Q: The target is a luciferase family protein from Nonomuraea: MASPQSASLERRASSLGQAVRHLQSWPSLTLIPTAAGAVFTSDGHEIVRLTGRSTARLHLTGPVIERLENALNACTHLDPESERGWVAISVETPLDLELFLALVSVAIKANDR

The starting antibody Fv is: VH: QVQLQESGPGLVAPSQSLSITCTVSGFSLTSYGVNWVRQPPGKGLEWLGMIFEDGSTLYNSALKSRLSISKDNSKSQVFLKMNSLHTDDTARYYCARDNRGSMKYWGQGTTLTVSS VL: DIVLTQSPASLSASVGETVTITCRASGNIEFVFAWYQQKQGKSPQLLVYYADKLADGVPSRFSGSGSGTQYSLKINSLQPDDFGSYYCQHLDFPTWTFGGGTKLEIK

Co-folded model of the target and the binder:
């Protein structure tokens, strides 16, 4: 009775949940619930903002965004953010998850001074 | 050391209002949110709501129309108010500090009895 | 709203046995899943957070597992101090919900 399509739908429907589970395993990050969702911090710096939707916001910092401009512009799932140093990313597919986790690692290092 | 302590009226008549105070020490209410949880006699735990560091709130949807949570950061106090009490609101009421989306530190609870 | 269905509601076991308590969610849990122990007359105590991480001071004979809609708490080699009630809990914006509880009694 369990079908491959059923398992695939569960994985796609929980891509945000998989992202949260990955970040929860990272010792440098702390989850702080908010009324809108959650925030992950590293040494008190906000790194990831989650609103309970499929979109996450990453604190890459201005210098990192400038340095990675060409790669970021090639990503169709990254949007400009009104808050300086932040980008929004959609986390809906397994490929989105891989990109998201890579960028979180970049954001942690960028905020580590 | 992190501590939370609830205090309330003990006994209240039906249709009246409840006010319970959670006094905290060992941490700042500007750094951590606080949850309210109740437990009727012989029954399980029921989440009531939460107040966050920034003062925003979330409530159990079934009780939202009757609940209000507020705090005074300078006095290290969180307040739970509940209107239109029923006998079904008889329970032990706990406050608990949020810790990464879980409740690591709990008060001992205070019992509320709603009876004529 | 996600409902947590916890089973069994009560369980009798002997010291030294291994028991498993389960918690089924009516929808995927995306943020936080935790387990609590409550001994008679005491406040609840956190056992497991993030589905499978042990809280500080919790013995390694406790373990949590699961993802999506299915979660389990396993207690190996039961000790006298392990008897009491167990609750699962989730946070999935915008609510925090407990399961109905499992009472673990000495046989």
């Amino acid at each position: 009775m369990a079908s491959p399509q059923s398992a695939s739908l569960e994985r796609r429907a929980s891509s945000l949940g998989q992202a949260v589970r990955h970040l929860q395993s990272w010792p440098s990050l702390t989850l702080i619930p908010t009324a809108a969702g959650a925030v992950f911090t590293s040494d008190g710096h906000e790194i990831v903002r989650l609103t309970g939707r499929s979109t996450a916001r990453l604190h890459l910092t201005g210098p990192v965004i400038e340095r990675l401009e060409n790669a970021l512009n090639a990503c169709t799932h990254l949007d400009p953010e009104s808050e300086r140093g932040w980008v929004a990313i959609s986390v809906e597919t397994p490929l989105d998850l891989e990109l998201f986790l890579a960028l979180v690692s970049v954001a942690i290092k960028a905020n580590d001074r | 050391q992190v501590q939370l302590q609830e205090s309330g009226p003990g006994l209240v008549a039906p249709s009246q209002s409840l006010s319970i105070t959670c006094t905290v020490s060992g941490f700042s209410l500007t750094s951590y949110g606080v949850n309210w949880v109740r437990q009727p006699p012989g029954k399980g735990l029921e989440w009531l709501g939460m107040i966050f560091e920034d003062g925003s709130t979330l409530y159990n949807s079934a009780l939202k129309s009757r609940l209000s949570i507020s705090k005074d950061n300078s006095k290290s106090q969180v307040f739970l108010k509940m209107n239109s009490l029923h006998t079904d609101d008889t329970a032990r009421y706990y406050c608990a500090r949020d810790n990464r989306g879980s409740m690591k530190y709990w008060g001992q609870g205070t019992t509320l009895t709603v009876s004529s | 709203d996600i409902v947590l269905t916890q089973s069994p509601a009560s369980l009798s076991a002997s010291v030294g046995e291994t028991v498993t308590i389960t918690c089924r969610a009516s929808g995927n849990i995306e943020f936080v899943f935790a387990w609590y122990q409550q001994k008679q007359g005491k406040s609840p105590q956190l056992l497991v957070y993030y589905a499978d991480k042990l809280a500080d001071g919790v013995p390694s004979r406790f373990s949590g597992s699961g993802s999506g809609t299915q979660y389990s708490l396993k207690i190996n080699s039961l000790q006298p101090d392990d008897f009491g009630s167990y609750y699962c809990q989730h946070l999935d914006f915008p609510t925090w919900t407990f399961g109905g509880g499992t009472k673990l009694e000495i046989k």

A: All structures and outcomes here are computed predictions, not measurements, and real binding may differ.

Q: Numbering runs sequentially along each chain, with H: and L: marking the binder's heavy and light chains and target residues unprefixed. The first candidate changes H:Phe52 to Leu, H:Leu58 to Val, L:Leu91 to Val and L:Phe93 to Asp. H:Phe52 lies along Pro33, Thr34 and Ala35, while the others touch Ala35, Pro33 and Gly37 respectively. Is predicted binding weaker or stronger?

A: Much weaker, in the prediction, with no reliable placement on the target. Smaller side chains may cover this stretch poorly, though no single mutation can be blamed. The starting design remains the parent sequence until a candidate improves on it.

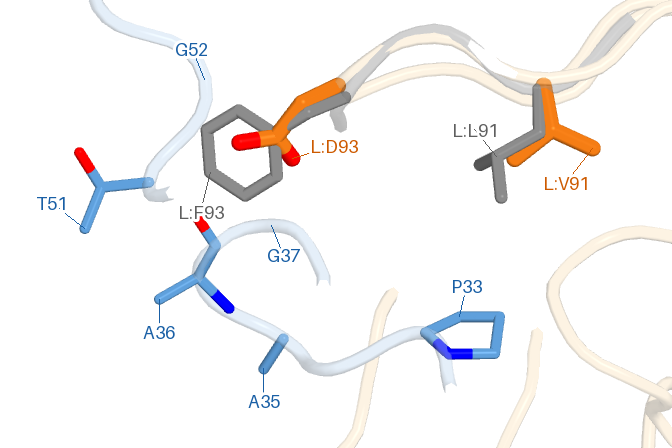
L:Phe93 to Asp and L:Leu91 to Val are overlaid on the parent pose near Pro33 and Gly37, with old side chains gray, new ones orange and target residues blue. Throughout, dashed lines are the polar contacts of just the one model drawn; the text goes by what most predictions agree on, which may be fewer bonds.

Q: H:Phe52 and H:Asp98 touch Pro33, L:Val32 touches Leu31, and L:Tyr50 touches Gln24. Could combining H:Phe52 to Tyr, H:Asp98 to Tyr, L:Val32 to His and L:Tyr50 to Leu boost binding?

A: No, it is predicted to reduce binding sharply. The arrangement is uncertain, and the effects of these mutations cannot be separated here.

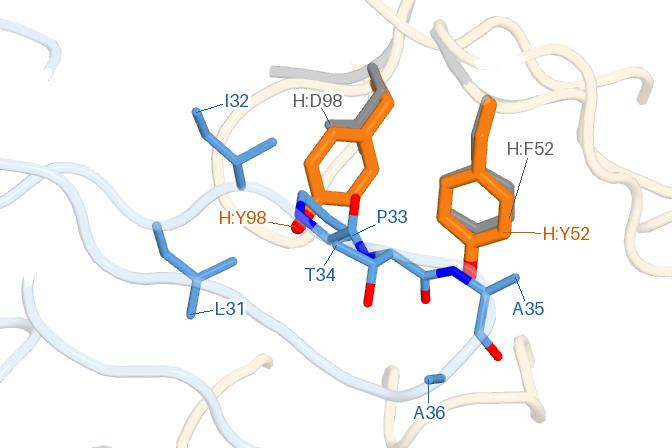
H:Phe52 to Tyr and H:Asp98 to Tyr are overlaid on the parent pose beside target Leu31 through Ala36.

Q: H:Ser56 grazes Ala35, H:Leu58 rests against it, L:Tyr50 meets Gln24, and L:Asp52 forms a salt bridge with Arg21. Following H:Ser56 to Ala, H:Leu58 to Phe, L:Tyr50 to His and L:Asp52 to His, how does the candidate compare?

A: It is predicted to bind far worse, and its position is unresolved. Removing the negative charge opposite Arg21 is one possible contributor.

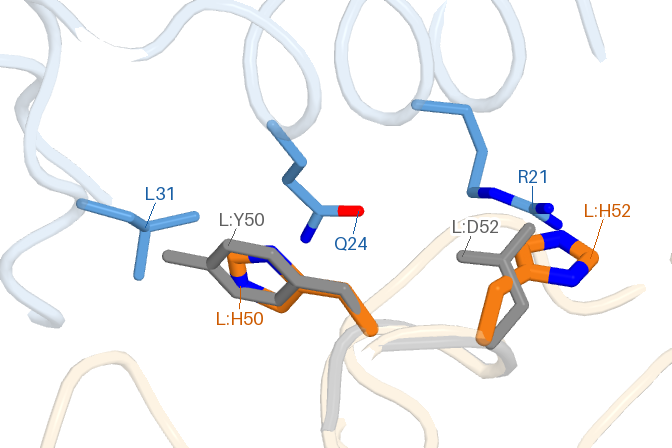
L:Tyr50 to His and L:Asp52 to His are overlaid on the parent pose near Arg21 and Gln24.

Q: L:Val32, in CDR-L1, sits against target Leu31. Does L:Val32 to His alone gain or lose affinity?

A: It loses a great deal of predicted affinity, leaving no dependable pose. A larger, polar ring probably suits that leucine less well than compact, nonpolar valine.

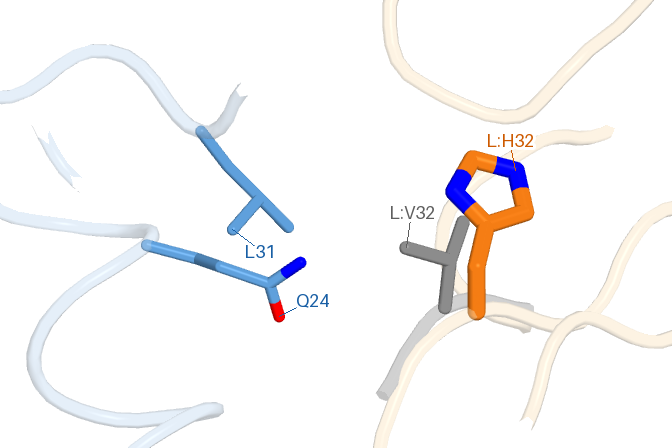
L:Val32 to His is shown with target Gln24 and Leu31.

Q: L:Tyr50, in CDR-L2, leans on Gln24. Is the binder weaker or stronger with L:Tyr50 to Gln?

A: It is predicted to be weaker, and its new contacts are uncertain. Glutamine can hydrogen bond, but may be a poor substitute for the ring's flat packing surface.

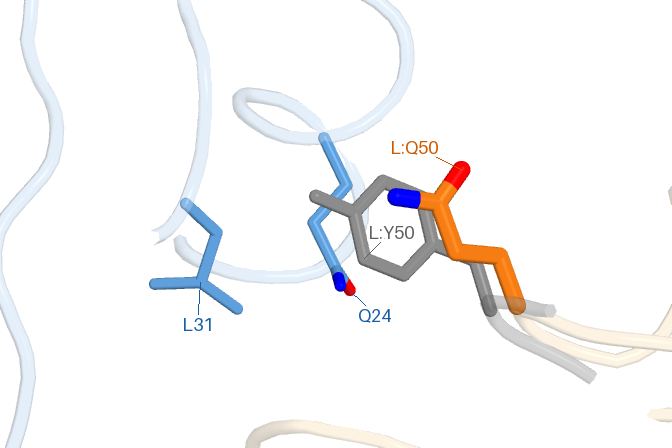
L:Tyr50 to Gln appears beside target Gln24 and Leu31.

Q: H:Leu58, in CDR-H2, touches Ala35. Could H:Leu58 to Arg boost binding?

A: Yes, it is expected to. Arginine keeps the packing and adds a hydrogen bond to the Ala35 backbone. Its long stem and donor-rich tip plausibly suit a loop residue whose only polar groups are in the main chain. This becomes the parent sequence.

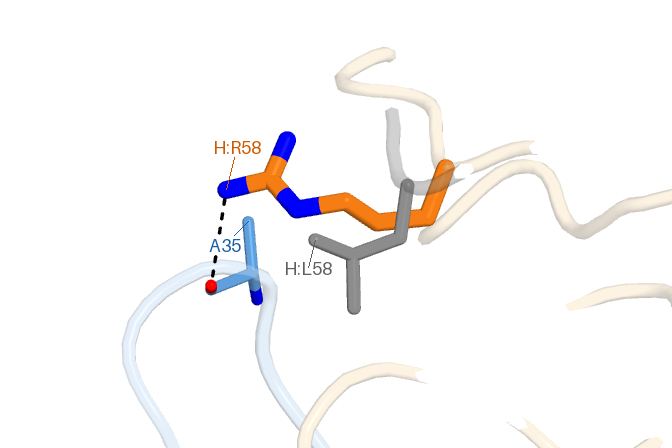
H:Leu58 to Arg is shown next to Ala35.

Q: Following L:Tyr50 to Lys, which replaces the ring against Gln24, how does binding compare with the new parent sequence?

A: It is expected to be far worse. No trustworthy pose emerges, but as with glutamine, a flexible polar chain seems unable to stand in for tyrosine.

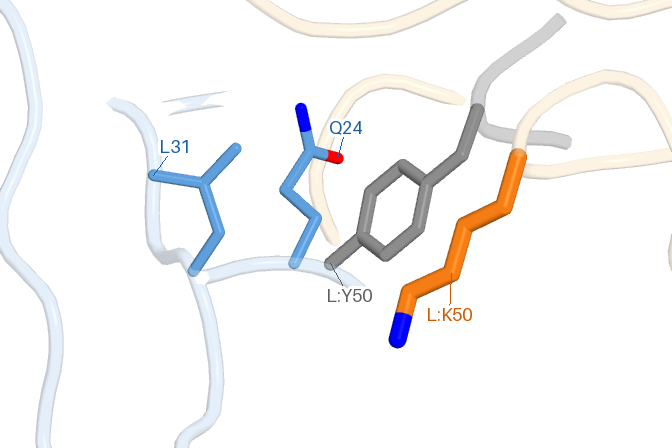
L:Tyr50 to Lys is drawn with target Gln24 and Leu31.

Q: L:Leu91, in CDR-L3, rests on Pro33. Explain whether L:Leu91 to Tyr gains or loses affinity.

A: It gains predicted affinity. Tyrosine still meets Pro33 and hydrogen bonds to the Gly37 backbone, while L:Phe31 picks up Gly37 and L:Tyr50 picks up target Leu31. Aromatic rings pack well against proline, and the hydroxyl probably helps secure the loop. The mutation joins H:Arg58 in the parent sequence.

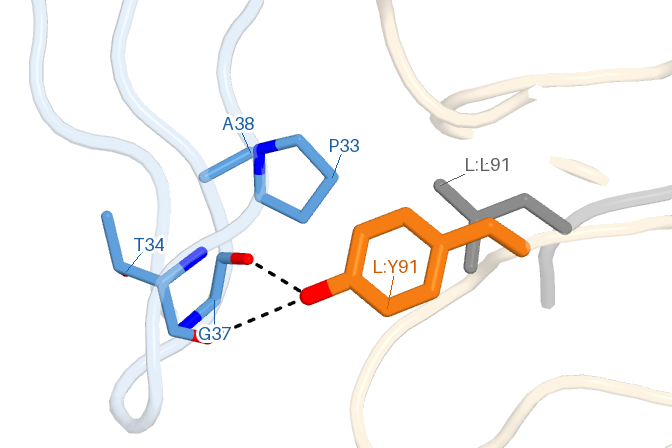
L:Leu91 to Tyr is shown among Pro33, Thr34, Gly37 and Ala38.

Q: H:Arg58 bonds to Ala35, and H:Asn99 has no consistent contact. L:Phe31 touches Gly37, Ala38 and Leu50, with a backbone hydrogen bond to Gln24, and L:Phe93 covers Ala36 and Gly37. Weaker or stronger: H:Arg58 to Gly, H:Asn99 to Asp, L:Phe31 to Leu and L:Phe93 to Tyr together?

A: Stronger, by prediction. L:Tyr93 spans Ala35 through Gly37 and hydrogen bonds to the Ala35 backbone. L:Leu31 keeps only the Gln24 bond, and neither H:Gly58 nor H:Asp99 steadily engages the target. The tyrosine may compensate for the lost arginine bond, but its effect is not isolated. All four mutations carry forward.

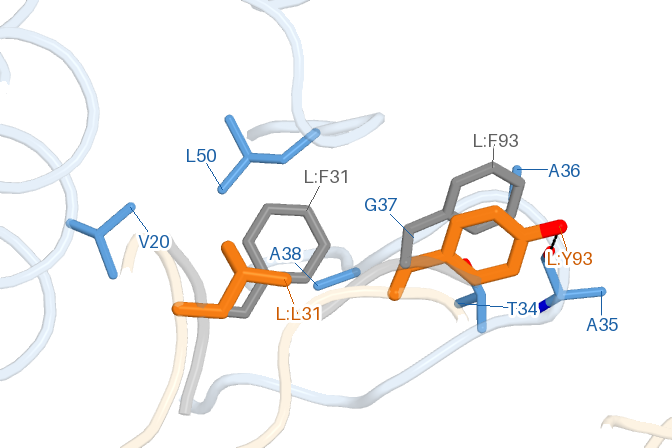
L:Phe31 to Leu and L:Phe93 to Tyr appear with target Val20, Thr34 through Ala38, and Leu50.

Q: H:Asp98, in CDR-H3, contacts Pro33. Could H:Asp98 to Tyr alone improve binding?

A: No, it is expected to reduce binding greatly. Tyrosine still touches Pro33, but H:Arg100 loses its contact with Thr30, suggesting that the added bulk disturbs the binder's loop.

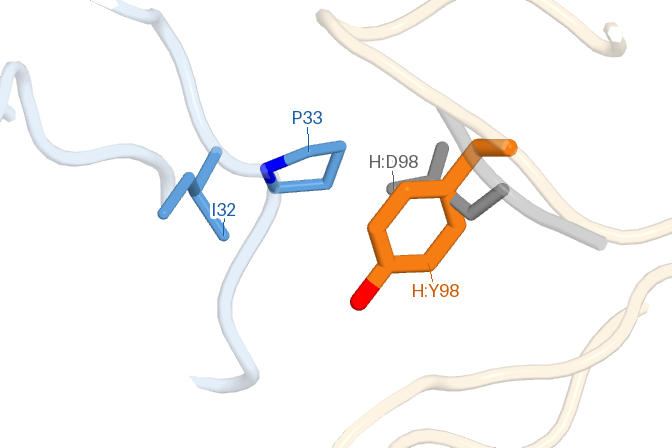
H:Asp98 to Tyr is shown beside Ile32 and Pro33.

Q: H:Phe52, in CDR-H2, covers Pro33 through Ala35. How does the binder compare following H:Phe52 to Gln?

A: It is predicted to bind far worse than the parent sequence, without a clear docking position. These small target residues probably favor a broad, nonpolar face.

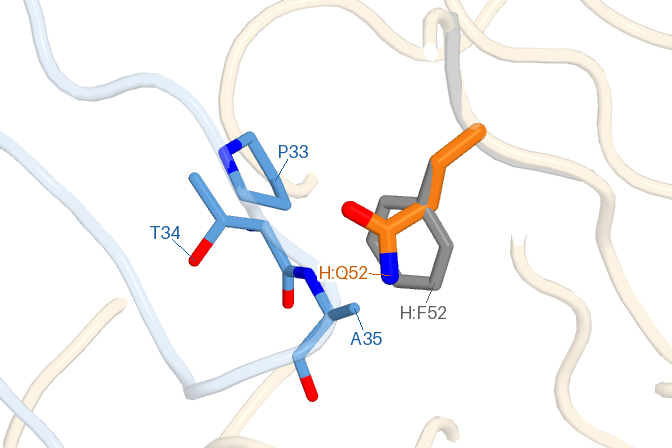
H:Phe52 to Gln is overlaid on the parent pose at Pro33, Thr34 and Ala35.

Q: L:Tyr50 now touches target Gln24 and Leu31 and hydrogen bonds to the latter's backbone. Does L:Tyr50 to Trp gain or lose affinity?

A: Computed affinity falls steeply. Tryptophan keeps only the Gln24 contact, and L:Val32 also loses touch with target Leu31. Aromatic character alone seems insufficient, so tyrosine's size and hydroxyl may both matter.

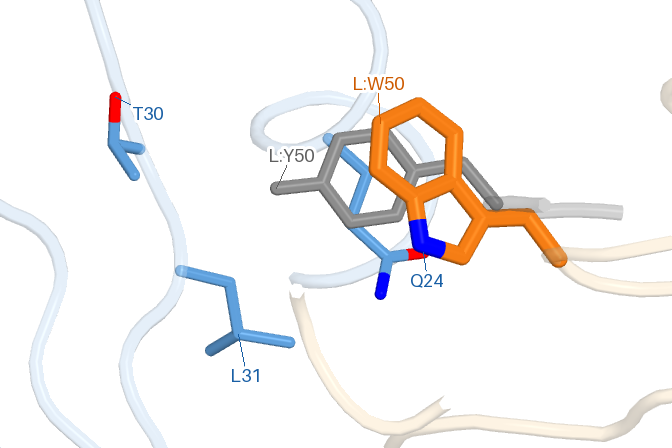
L:Tyr50 to Trp appears with target Gln24, Thr30 and Leu31.

Q: H:Phe52 covers Pro33 through Ala35, H:Gly101 skims Pro33, L:Leu31 bonds through its backbone to Gln24, and L:Val32 meets target Leu31. Is binding weaker or stronger with H:Phe52 to Pro, H:Gly101 to Tyr, L:Leu31 to Ile and L:Val32 to Ser?

A: Modelled binding is much weaker, with no settled arrangement. Lost nonpolar packing and crowding near Pro33 could both contribute.

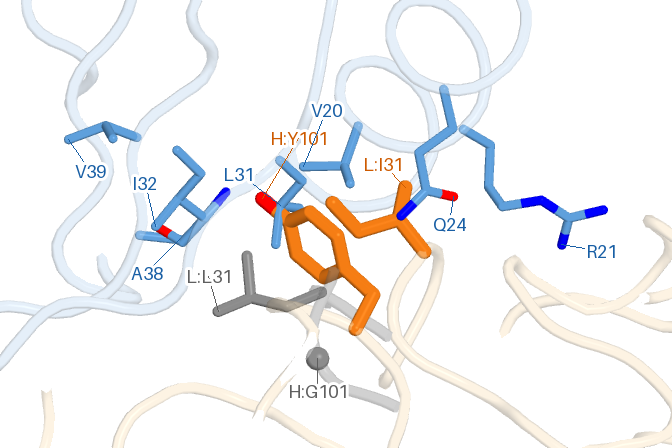
L:Leu31 to Ile and H:Gly101 to Tyr are overlaid on the parent pose near target Val20, Gln24 and Leu31.

Q: H:Phe52, H:Asp98 and L:Tyr91 surround Pro33, while L:Tyr91 and L:Tyr93 bond to the adjoining loop's backbone. Could H:Phe52 to Tyr, H:Asp98 to Ser, L:Tyr91 to Leu and L:Tyr93 to Gly boost binding?

A: No, predicted binding drops sharply, and the pose is unreliable. Removing both light-chain tyrosines sacrifices their hydrogen bonds, although the heavy-chain mutations may also cost something.

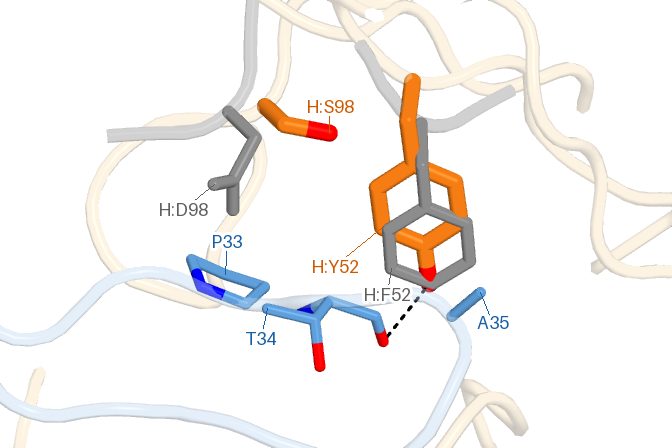
H:Phe52 to Tyr and H:Asp98 to Ser are drawn with Pro33, Thr34 and Ala35.

Q: H:Gly101, in CDR-H3, only brushes Pro33. Following H:Gly101 to Leu, how does the candidate compare?

A: It is expected to bind far worse and cannot be placed with confidence. There may be no room for a large side chain, or the loop may need glycine's backbone freedom.

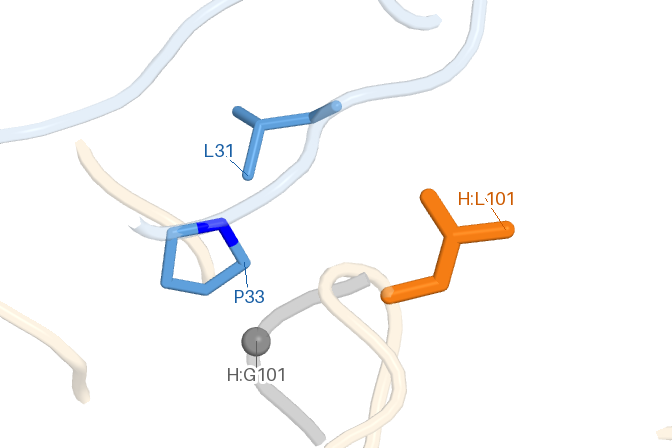
H:Gly101 to Leu is overlaid on the parent pose near target Leu31 and Pro33.

Q: L:Tyr93 covers Ala35 through Gly37 and bonds to the Ala35 backbone. Explain whether L:Tyr93 to Glu gains or loses affinity.

A: It loses heavily in predicted affinity, with its contacts unresolved. Charged glutamate offers neither a ring nor a hydrogen bond donor, which probably suits this uncharged stretch poorly.

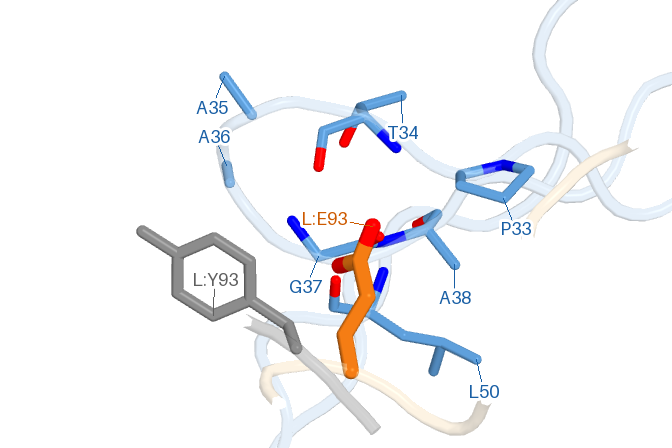
L:Tyr93 to Glu is overlaid on the parent pose beside target Pro33 through Ala38 and Leu50.

Q: H:Arg100, in CDR-H3, lies against Thr30. Weaker or stronger with H:Arg100 to Leu?

A: Far weaker, according to the prediction, with no convincing pose. Arginine's reach or charge may matter, though that packing contact hardly explains so large a loss.

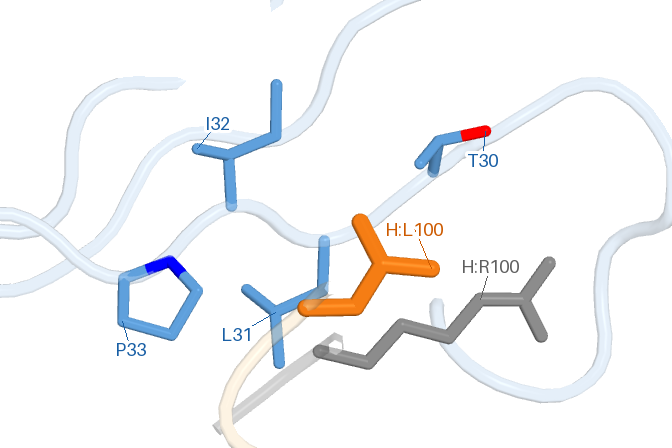
H:Arg100 to Leu is shown with Thr30 through Pro33.

Q: L:Pro94, in CDR-L3, makes no lasting target contact. Could L:Pro94 to Gly boost binding?

A: Yes, it is predicted to boost binding, and it is kept. Glycine has no steady contact either, but L:Glu30 now packs against Gly17, L:Leu31 against Val20 and L:Ala51 against Arg21. Meanwhile L:Glu30 loses its hydrogen bond to the Gly17 backbone, and L:Tyr93 leaves Ala35 and Ala36. A more flexible loop may let the light chain settle against the target's helix.

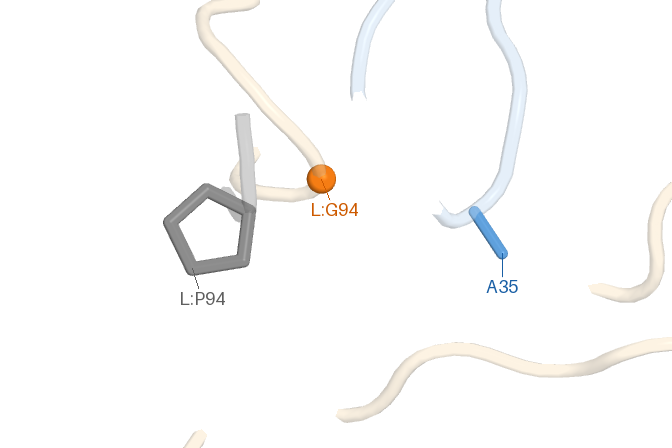
L:Pro94 to Gly is shown with Ala35.

Q: Which candidate is best overall?

A: The last, which is predicted to bind far better than the start. Its net mutations are H:Leu58 to Gly, H:Asn99 to Asp, L:Phe31 to Leu, L:Leu91 to Tyr, L:Phe93 to Tyr and L:Pro94 to Gly, and its interface is modelled with confidence.

Its sequence is: VH: QVQLQESGPGLVAPSQSLSITCTVSGFSLTSYGVNWVRQPPGKGLEWLGMIFEDGSTGYNSALKSRLSISKDNSKSQVFLKMNSLHTDDTARYYCARDDRGSMKYWGQGTTLTVSS VL: DIVLTQSPASLSASVGETVTITCRASGNIELVFAWYQQKQGKSPQLLVYYADKLADGVPSRFSGSGSGTQYSLKINSLQPDDFGSYYCQHYDYGTWTFGGGTKLEIK

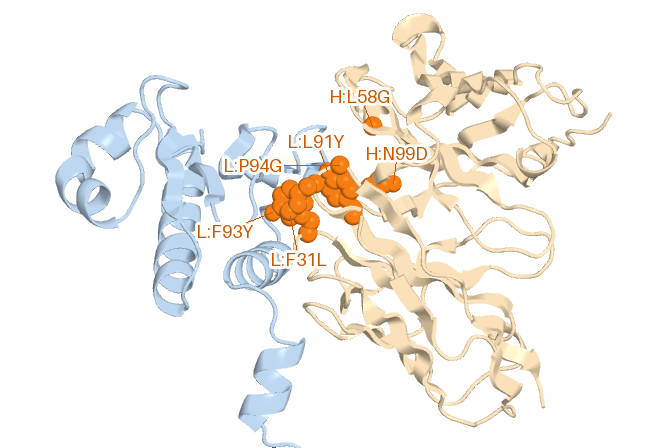
The final complex shows the target in pale blue and the binder in pale orange, with side chains that differ from the start as orange spheres.

Q: What does this target want from a binder?

A: The predictions favor an aromatic enclosure for Pro33, built from H:Phe52, L:Tyr91 and L:Trp96, with the tyrosine also bonding to the backbone of Thr34 and Gly37. Alongside it, they favor short H:Asp98, tiny H:Gly101 and long H:Arg100 reaching Thr30.

Target Leu31 is best served by compact L:Val32 and by L:Tyr50, which supplies both packing and a hydrogen bond. On the helix side, acidic L:Asp52 pairs with Arg21, L:Glu30 bonds to Ser14, and the backbones of L:Leu31 and L:Gly66 bond to Gln24 and Arg21 respectively. In CDR-L3, the predictions favor flexible L:Gly94 beside aromatic L:Tyr93, which ends up against target Leu50, Thr51 and Gly52.

They argue against adding bulk at H:Asp98 or H:Gly101, putting histidine at L:Val32 or leucine at H:Arg100, trading the rings of H:Phe52 or L:Tyr93 for flexible polar chains, and replacing L:Tyr50, even with tryptophan.